The surface this nanobody covered was a mostly helical patch, where small and aliphatic side chains lay among polar and charged ones. It belonged to a phosphoserine phosphatase RsbU N-terminal domain-containing protein from an Acidobacteriota bacterium.

The target sequence was: MFGRHRRSMMRTTVMNSPTVGVYHAALLDYLLSDDESGLAHAYDLGRTGLDSGCGLLQILHVHEKALGIILDSTPVDNEIRRRVDASVKFLTEALSPFAMASNGYRDLLKTR

The starting nanobody was: EVQLVESGGGLVQAGGSLRLSCVASGITVSSSNMAWYRQPPGNERDWVATIYKDVLLYADSVKGRFTVSRDNAKNTLYLQMNSLEPEDTATYYCWDGKKQIWGQGTLVTVSS

This is the structural model for those sequences.
């Protein structure tokens, strides 16, 4: 099974359960890019986690660890707030599959 | 087409050092979200280190012992591994986060 195609040996679906490494690489890419396309990747990570039996709290734990690693290497104070705010958008997308699968959907709508 | 070629693996005694290289083509290492992963025998791939723009991140298990760097003129990513231990035995992979492309890997064996 290879890369992005369904039969690729190297499919990048390290998605059975998000690992800190995979999640933080995706989060870092979103935080350092100039566009919102990373939110679709966040959703895909959440979807894969839900389908593999990963709990919502496991996503939060991975997010906490990934964000901590990134903030420890953030050199300027005014970037810290921006990165935290953007990371919450990323986390919201990663959690949305769980909300759609459960009663938590209404809670996400309240946080607009 | 993106291609990543790792080299520099081999057999080393515990406490020794190795430097791995990943030569890239089809991408520009200086502007890419790139990482090193490793796969110990019989285990899943684990994240080791990331370099993206001015951000350098390390897994806790390698922090202080491994250093990721790049040579933009040679379009090459490096992993300097010091104070090697038997648990560092693995196939090491270079990874490009945007295209989600892996190299073929280079084997590192650390003997006691």

Every structure and binding change here was predicted by computation, not observed in an experiment. Residues are numbered sequentially along each chain, not by an antibody scheme, and all swaps were in the binder.

## Design 1

With L57K and K98N, the interface was predicted to become weaker than at the start. In CDR2, L57 had rested against target I69 and I70, while K98 in CDR3 had no lasting contact. The variant could not be placed reliably. A charge beside those isoleucines may have been unwelcome, and both swaps were dropped.

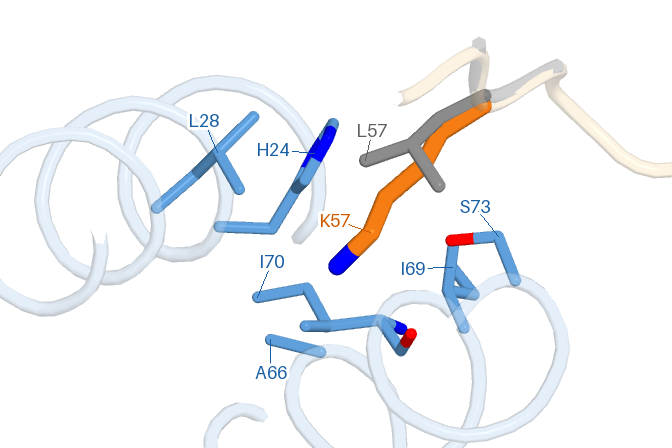
L57K near target I69 and I70, with the old side chain gray, the new one orange and target residues blue. Throughout, dashed lines are the polar contacts of just the one model drawn; a bond that most other predictions lack is treated as absent in the text.

## Design 2

Introducing N33V and G97Y greatly improved the predicted affinity. In CDR1, N33 had hydrogen-bonded to the backbone of target A25, whereas valine lay against target A25, L28 and D29. In CDR3, where glycine had made no steady contact, tyrosine covered target A25, A26 and D29 and hydrogen-bonded to H41.

The binder shifted, and its Y37 gained a hydrogen bond to the backbone of target V22. Burying more of the helix probably helped, since alanines leave room for a ring to approach, though neither swap was tested alone. Both were carried forward in the best design so far.

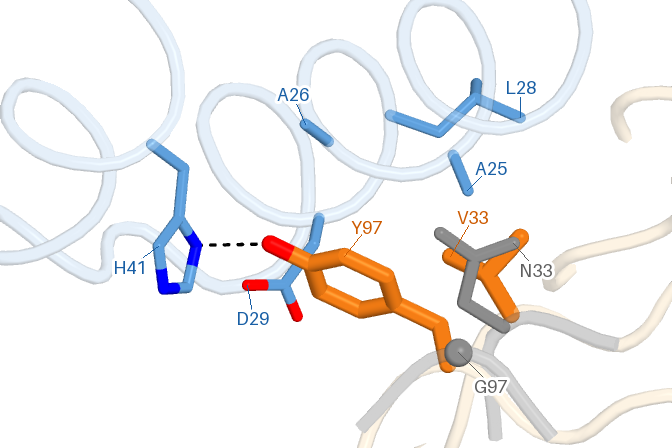
N33V and G97Y with target A25, A26, L28, D29 and H41.

## Design 3

The T50Y and L57S variant, set against the best design so far, was a weaker binder in the model. Y50 reached target H24 and the backbone of G21. S57 hydrogen-bonded to target S73 but surrendered leucine's packing against H24, L28, A66 and I69. The binder moved, and the new bonds apparently did not repay the losses.

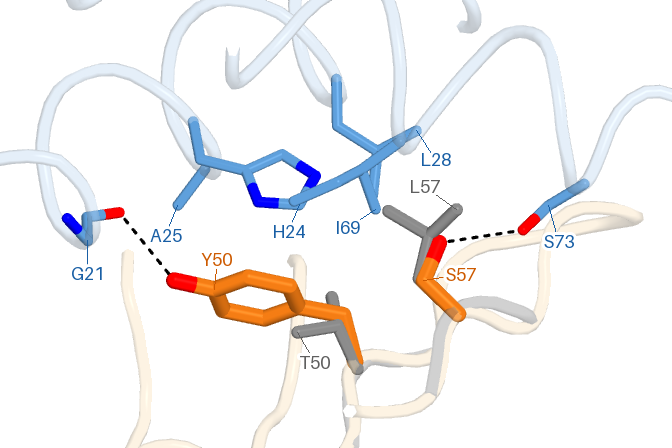
T50Y and L57S with target G21, H24, I69 and S73.

## Design 4

Together, T50L, Y52A, V55T and L56R were predicted to underperform the best design so far. L50 gained contact with target H24 and A25, but binder positions 52 and 55 both let go of target L32, and binder K53 lost its hydrogen bond to that residue's backbone. Uncovering this leucine was a plausible cost.

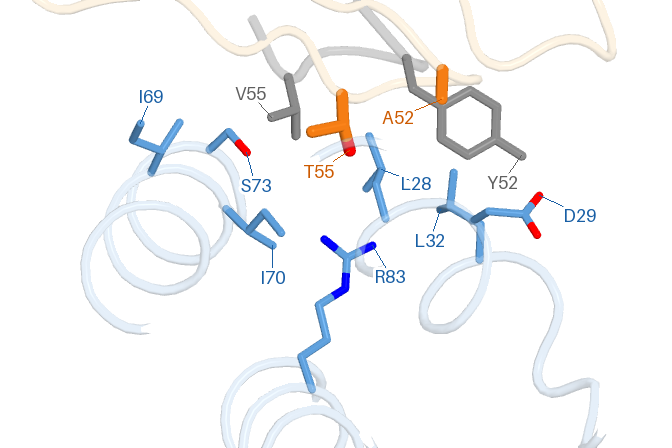
Y52A and V55T with target L28, L32 and I70.

## Design 5

Under V55R and Y97W, the modelled interface became much weaker, and no dependable pose emerged. V55 had nestled among target L28, L32 and I70, a greasy setting that probably had little use for a long, charged arginine.

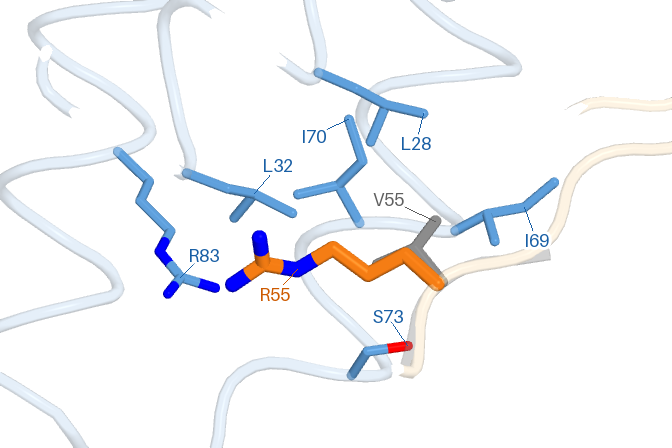
V55R with target L28, L32 and I70.

## Design 6

Introducing T50L, L56I, L57F and Y97W left the expected affinity about the same. L50 and F57 touched more of the target, while I56 stayed peripheral. W97 covered the same alanines as tyrosine, hydrogen-bonding to target D29 instead of H41. However, binder Y37 and W95 lost target V22, perhaps offsetting the gains. Tryptophan's acceptability here pointed to arginine as the likelier problem in design 5. None of these swaps was kept.

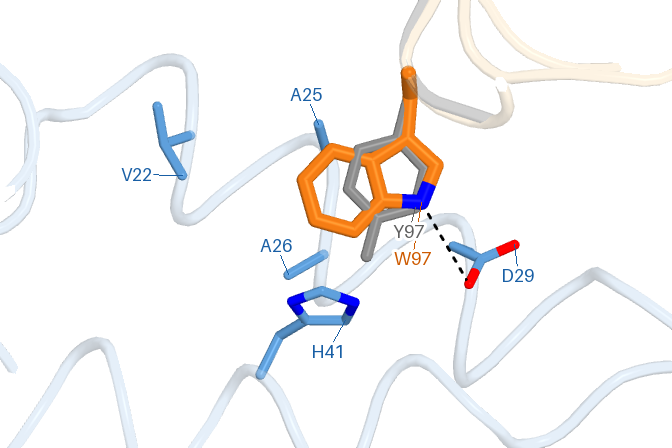
Y97W with target A25, A26, D29 and H41.

## Design 7

The variant carrying D54Q, V55T, L57W and Y97H was computed to bind far more weakly than the best design so far. Without a trustworthy pose, the cause stayed uncertain. Threonine put a hydroxyl into valine's hydrophobic seat, and the nearby tryptophan may have crowded it.

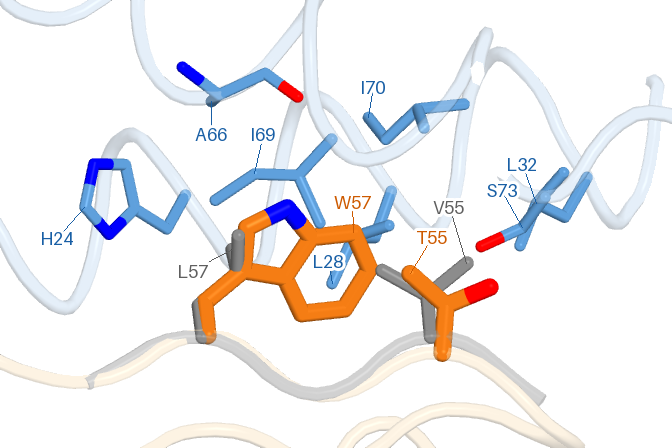
V55T and L57W with target H24, L28, L32, I69 and I70.

## Design 8

The pair Y52L and V55P fell far below the best design so far in predicted binding. Both original residues had covered target L28 and L32, and the variant found no convincing placement. Losing the ring, or constraining the CDR2 backbone with proline, could have spoiled that fit.

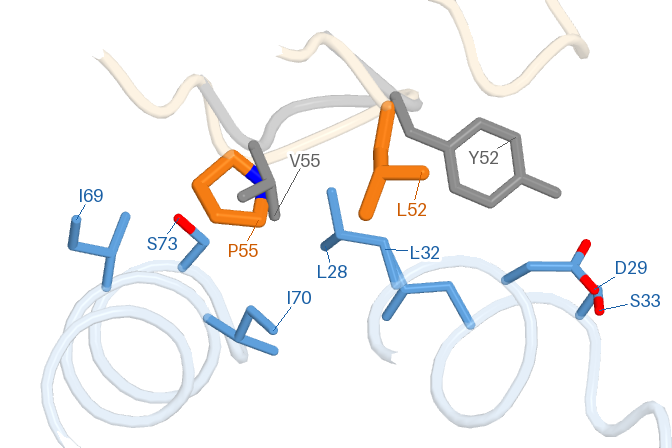
Y52L and V55P with target L28 and L32.

## Design 9

With D54Y and L57Q, the interface was expected to weaken. Y54 hydrogen-bonded to target R83, and Q57 to target H24 and S73. Yet position 57 lost target L28 and A66, and binder V55 lost target I70. Polar groups must shed water to pair up, so the new bonds may have bought too little.

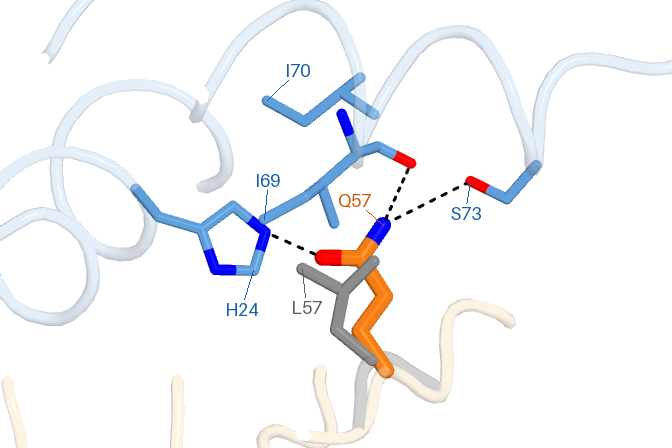
L57Q with target H24, I69, I70 and S73.

## Design 10

Introducing Y52K, L56G, Y58P and Y97L severely compromised the predicted affinity and left the pose unresolved. Gone were the ring over target L28 and L32 and the ring that reached target H41. Glycine and proline may also have unsettled CDR2, so no single swap could be blamed.

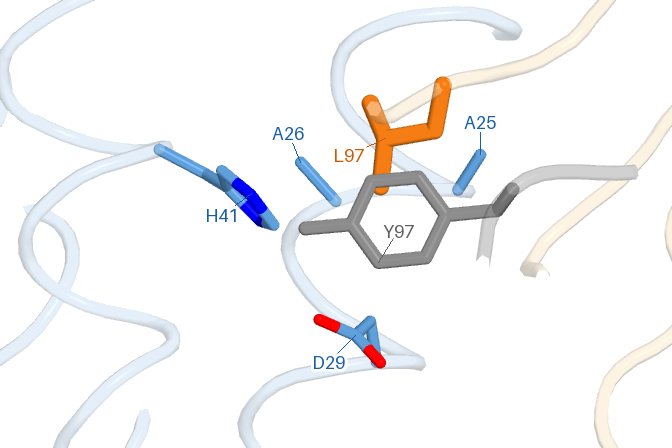
Y97L with target A25, A26, D29 and H41.

## Design 11

The T50S and D54N variant was modelled as roughly equivalent to the best design so far. T50 had only grazed target L28, so serine had little to lose. N54 gained a hydrogen bond to the backbone of target S73, while binder Y37 lost its bond to target V22. The swaps were not retained.

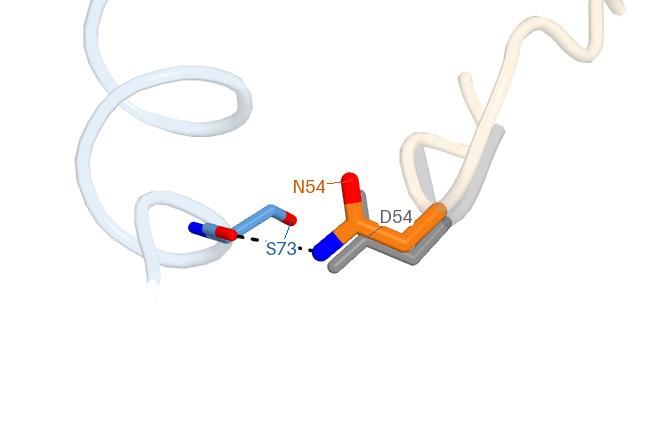
D54N with target S73.

## Design 12

Together, Y52W and W95I were predicted to trail the best design so far by a wide margin. No reliable complex emerged. Tryptophan may have been too bulky against target L28 and L32, or isoleucine too small to replace binder W95 over target V22 and A25.

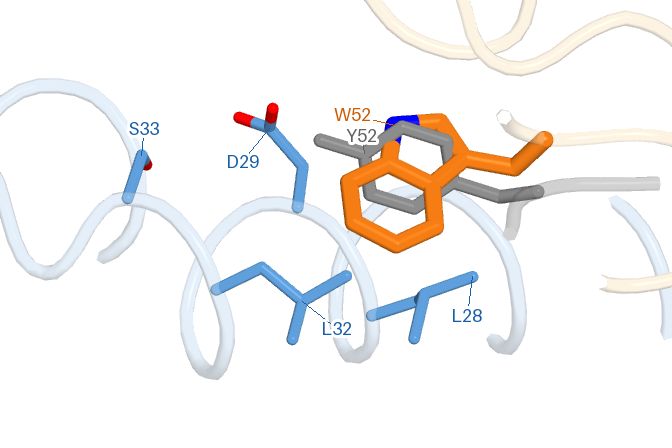
Y52W with target L28, D29, L32 and S33.

## Design 13

Under K53R and D54V, the computed interface became much weaker. R53 kept the hydrogen bond to the backbone of target L32 but lost lysine's packing there, and V54 found no steady partner. As the binder shifted, its Y37, V55 and L57 lost target V22, I70 and H24, respectively. These scattered losses only partly explained so large a drop.

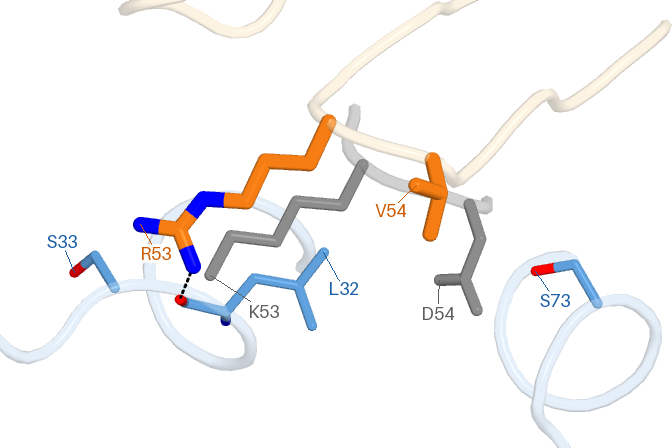
K53R and D54V with target L32, S33 and S73.

## Design 14

Introducing V33D, Y52S, D54S and V55K sharply reduced the expected affinity, with no credible pose. Binder V33, Y52 and V55 had all leaned on target L28. Surrounding that leucine with charges and a small serine probably dismantled its hydrophobic cover.

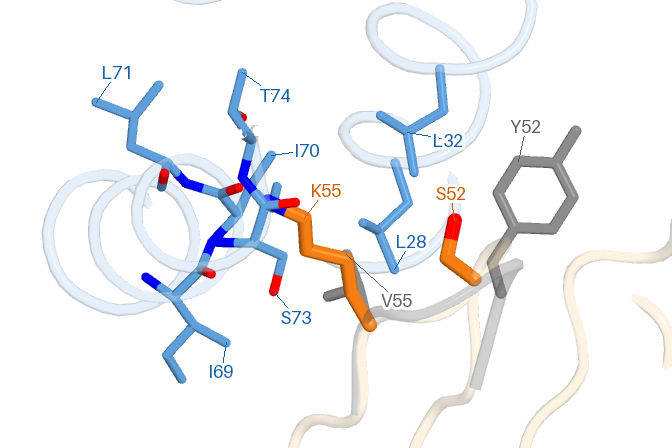
Y52S and V55K with target L28, L32 and I70.

## Design 15

The V33F, V55T, L57V and Y97A variant was a far weaker predicted binder than the best design so far. Its placement was uncertain, but alanine could not supply tyrosine's bond to target H41, and phenylalanine may have overfilled the space beside target A25 and D29.

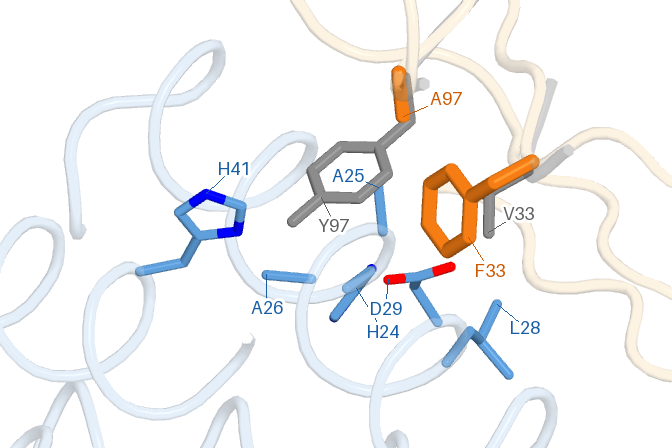
V33F and Y97A with target A25, L28, D29 and H41.

## Design 16

The set S30E, M34L, D54E and L57T was predicted to outperform the best design so far. Where D54 had merely brushed target S73, the longer glutamate formed a salt bridge with target R83. T57 gave up target L28 and A66 but stayed against H24 and I69 and hydrogen-bonded to H24, a role suited to threonine's methyl and hydroxyl.

The pose shifted, bringing the backbone of binder L56 into a hydrogen bond with target S73, although binder V33 lost target L28 and binder V55 lost target I70. Binder E30 and L34 made no lasting contact. The CDR2 swaps thus offered the clearest explanation, but none was isolated. All four were carried forward.

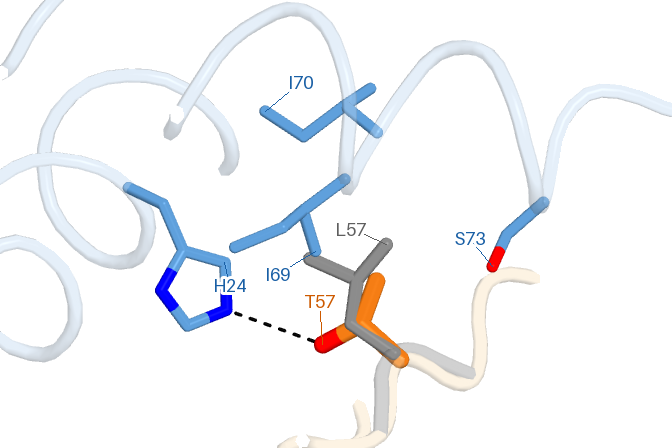
L57T with target H24, I69, I70 and S73.

## Design 17

With T50I, Y52P, K53L and E54Q, the modelled interface became much weaker than in design 16, and the binder could not be positioned with confidence. The swaps removed the hydroxyl now bonded to target H24, the ring and lysine against target L32, and the charge paired with target R83. Any of these could have mattered.

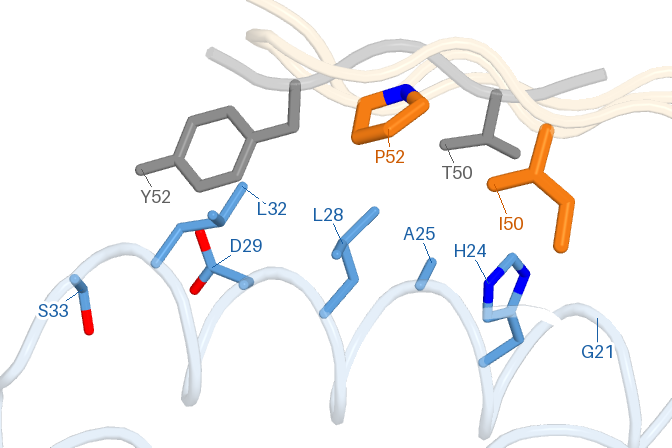
T50I and Y52P with target H24, L28, D29 and L32.

## Design 18

Introducing S31T, Y52F, L56R and T57L roughly conserved the predicted affinity. F52 kept tyrosine's contacts with target L28, D29 and L32, suggesting that the ring mattered more than the hydroxyl. L57 traded the hydrogen bond to target H24 for contact with L28, R56 lost the backbone bond to target S73, and T31 stayed unengaged. The binder's framework gained target S17 and V20 but lost its salt bridge to D72. Design 16 remained the best design so far.

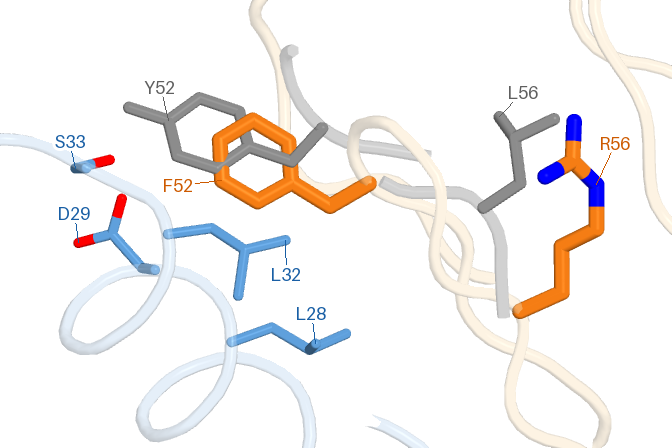
Y52F and L56R with target L28, D29, L32 and S33.

## Design 19

The Y97H and Q100E variant was computed to bind about as well as the best design so far, and was not adopted. Histidine preserved the packing against target A25, A26 and D29 and the hydrogen bond to H41, so a smaller polar ring seemed sufficient. Binder position 100 had no steady partner either way.

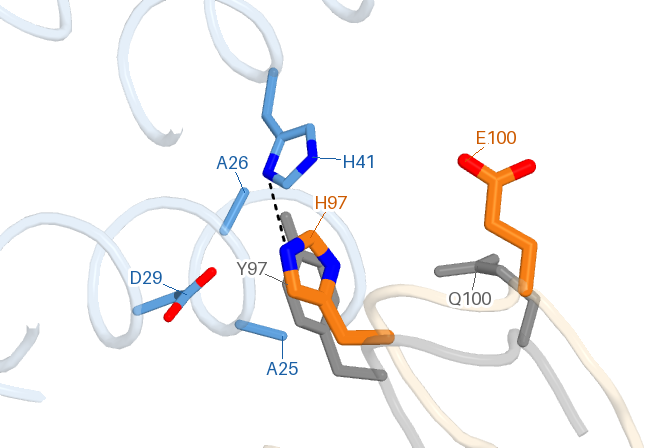
Y97H and Q100E with target A25, A26, D29 and H41.

## What the target wanted

The overall best was design 16, carrying S30E, N33V, M34L, D54E, L57T and G97Y. Its interface was confidently modelled, and its predicted binding was far better than at the start.

Its sequence was: EVQLVESGGGLVQAGGSLRLSCVASGITVESSVLAWYRQPPGNERDWVATIYKEVLTYADSVKGRFTVSRDNAKNTLYLQMNSLEPEDTATYYCWDYKKQIWGQGTLVTVSS

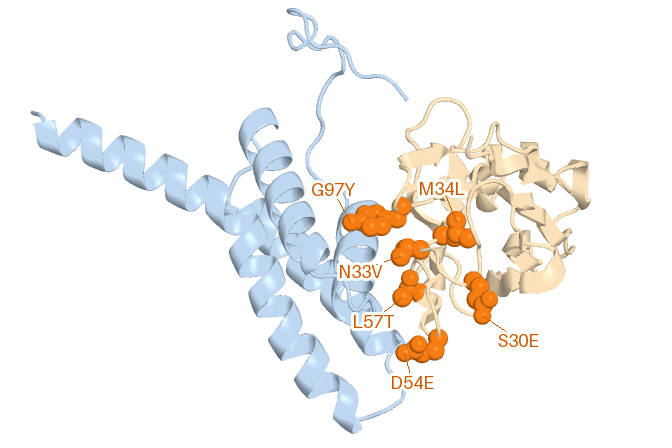
The final complex, with the target pale blue, the binder pale orange and side chains changed from the start as orange spheres.

The predictions favored covering the target helix from G21 to L32. On the binder, that meant a compact valine at 33, a hydrogen-bonding ring at 97 (tyrosine, tryptophan or histidine), tyrosine or phenylalanine at 52, and valine at 55, supported by W47, K53 and W95.

Around that core, they favored glutamate at 54 facing target R83, binder K63 facing target D72, and a residue at 57 that packed against target H24 and I69, such as threonine, leucine or phenylalanine. Binder position 50 accepted threonine, serine or leucine.

They disfavored designs with charges at 33, 55 or 57, proline in CDR2, or no ring at 52, 95 or 97, although swaps always came in groups and these lessons remained inferences. Extra hydrogen bonds did not reliably make up for lost hydrophobic packing.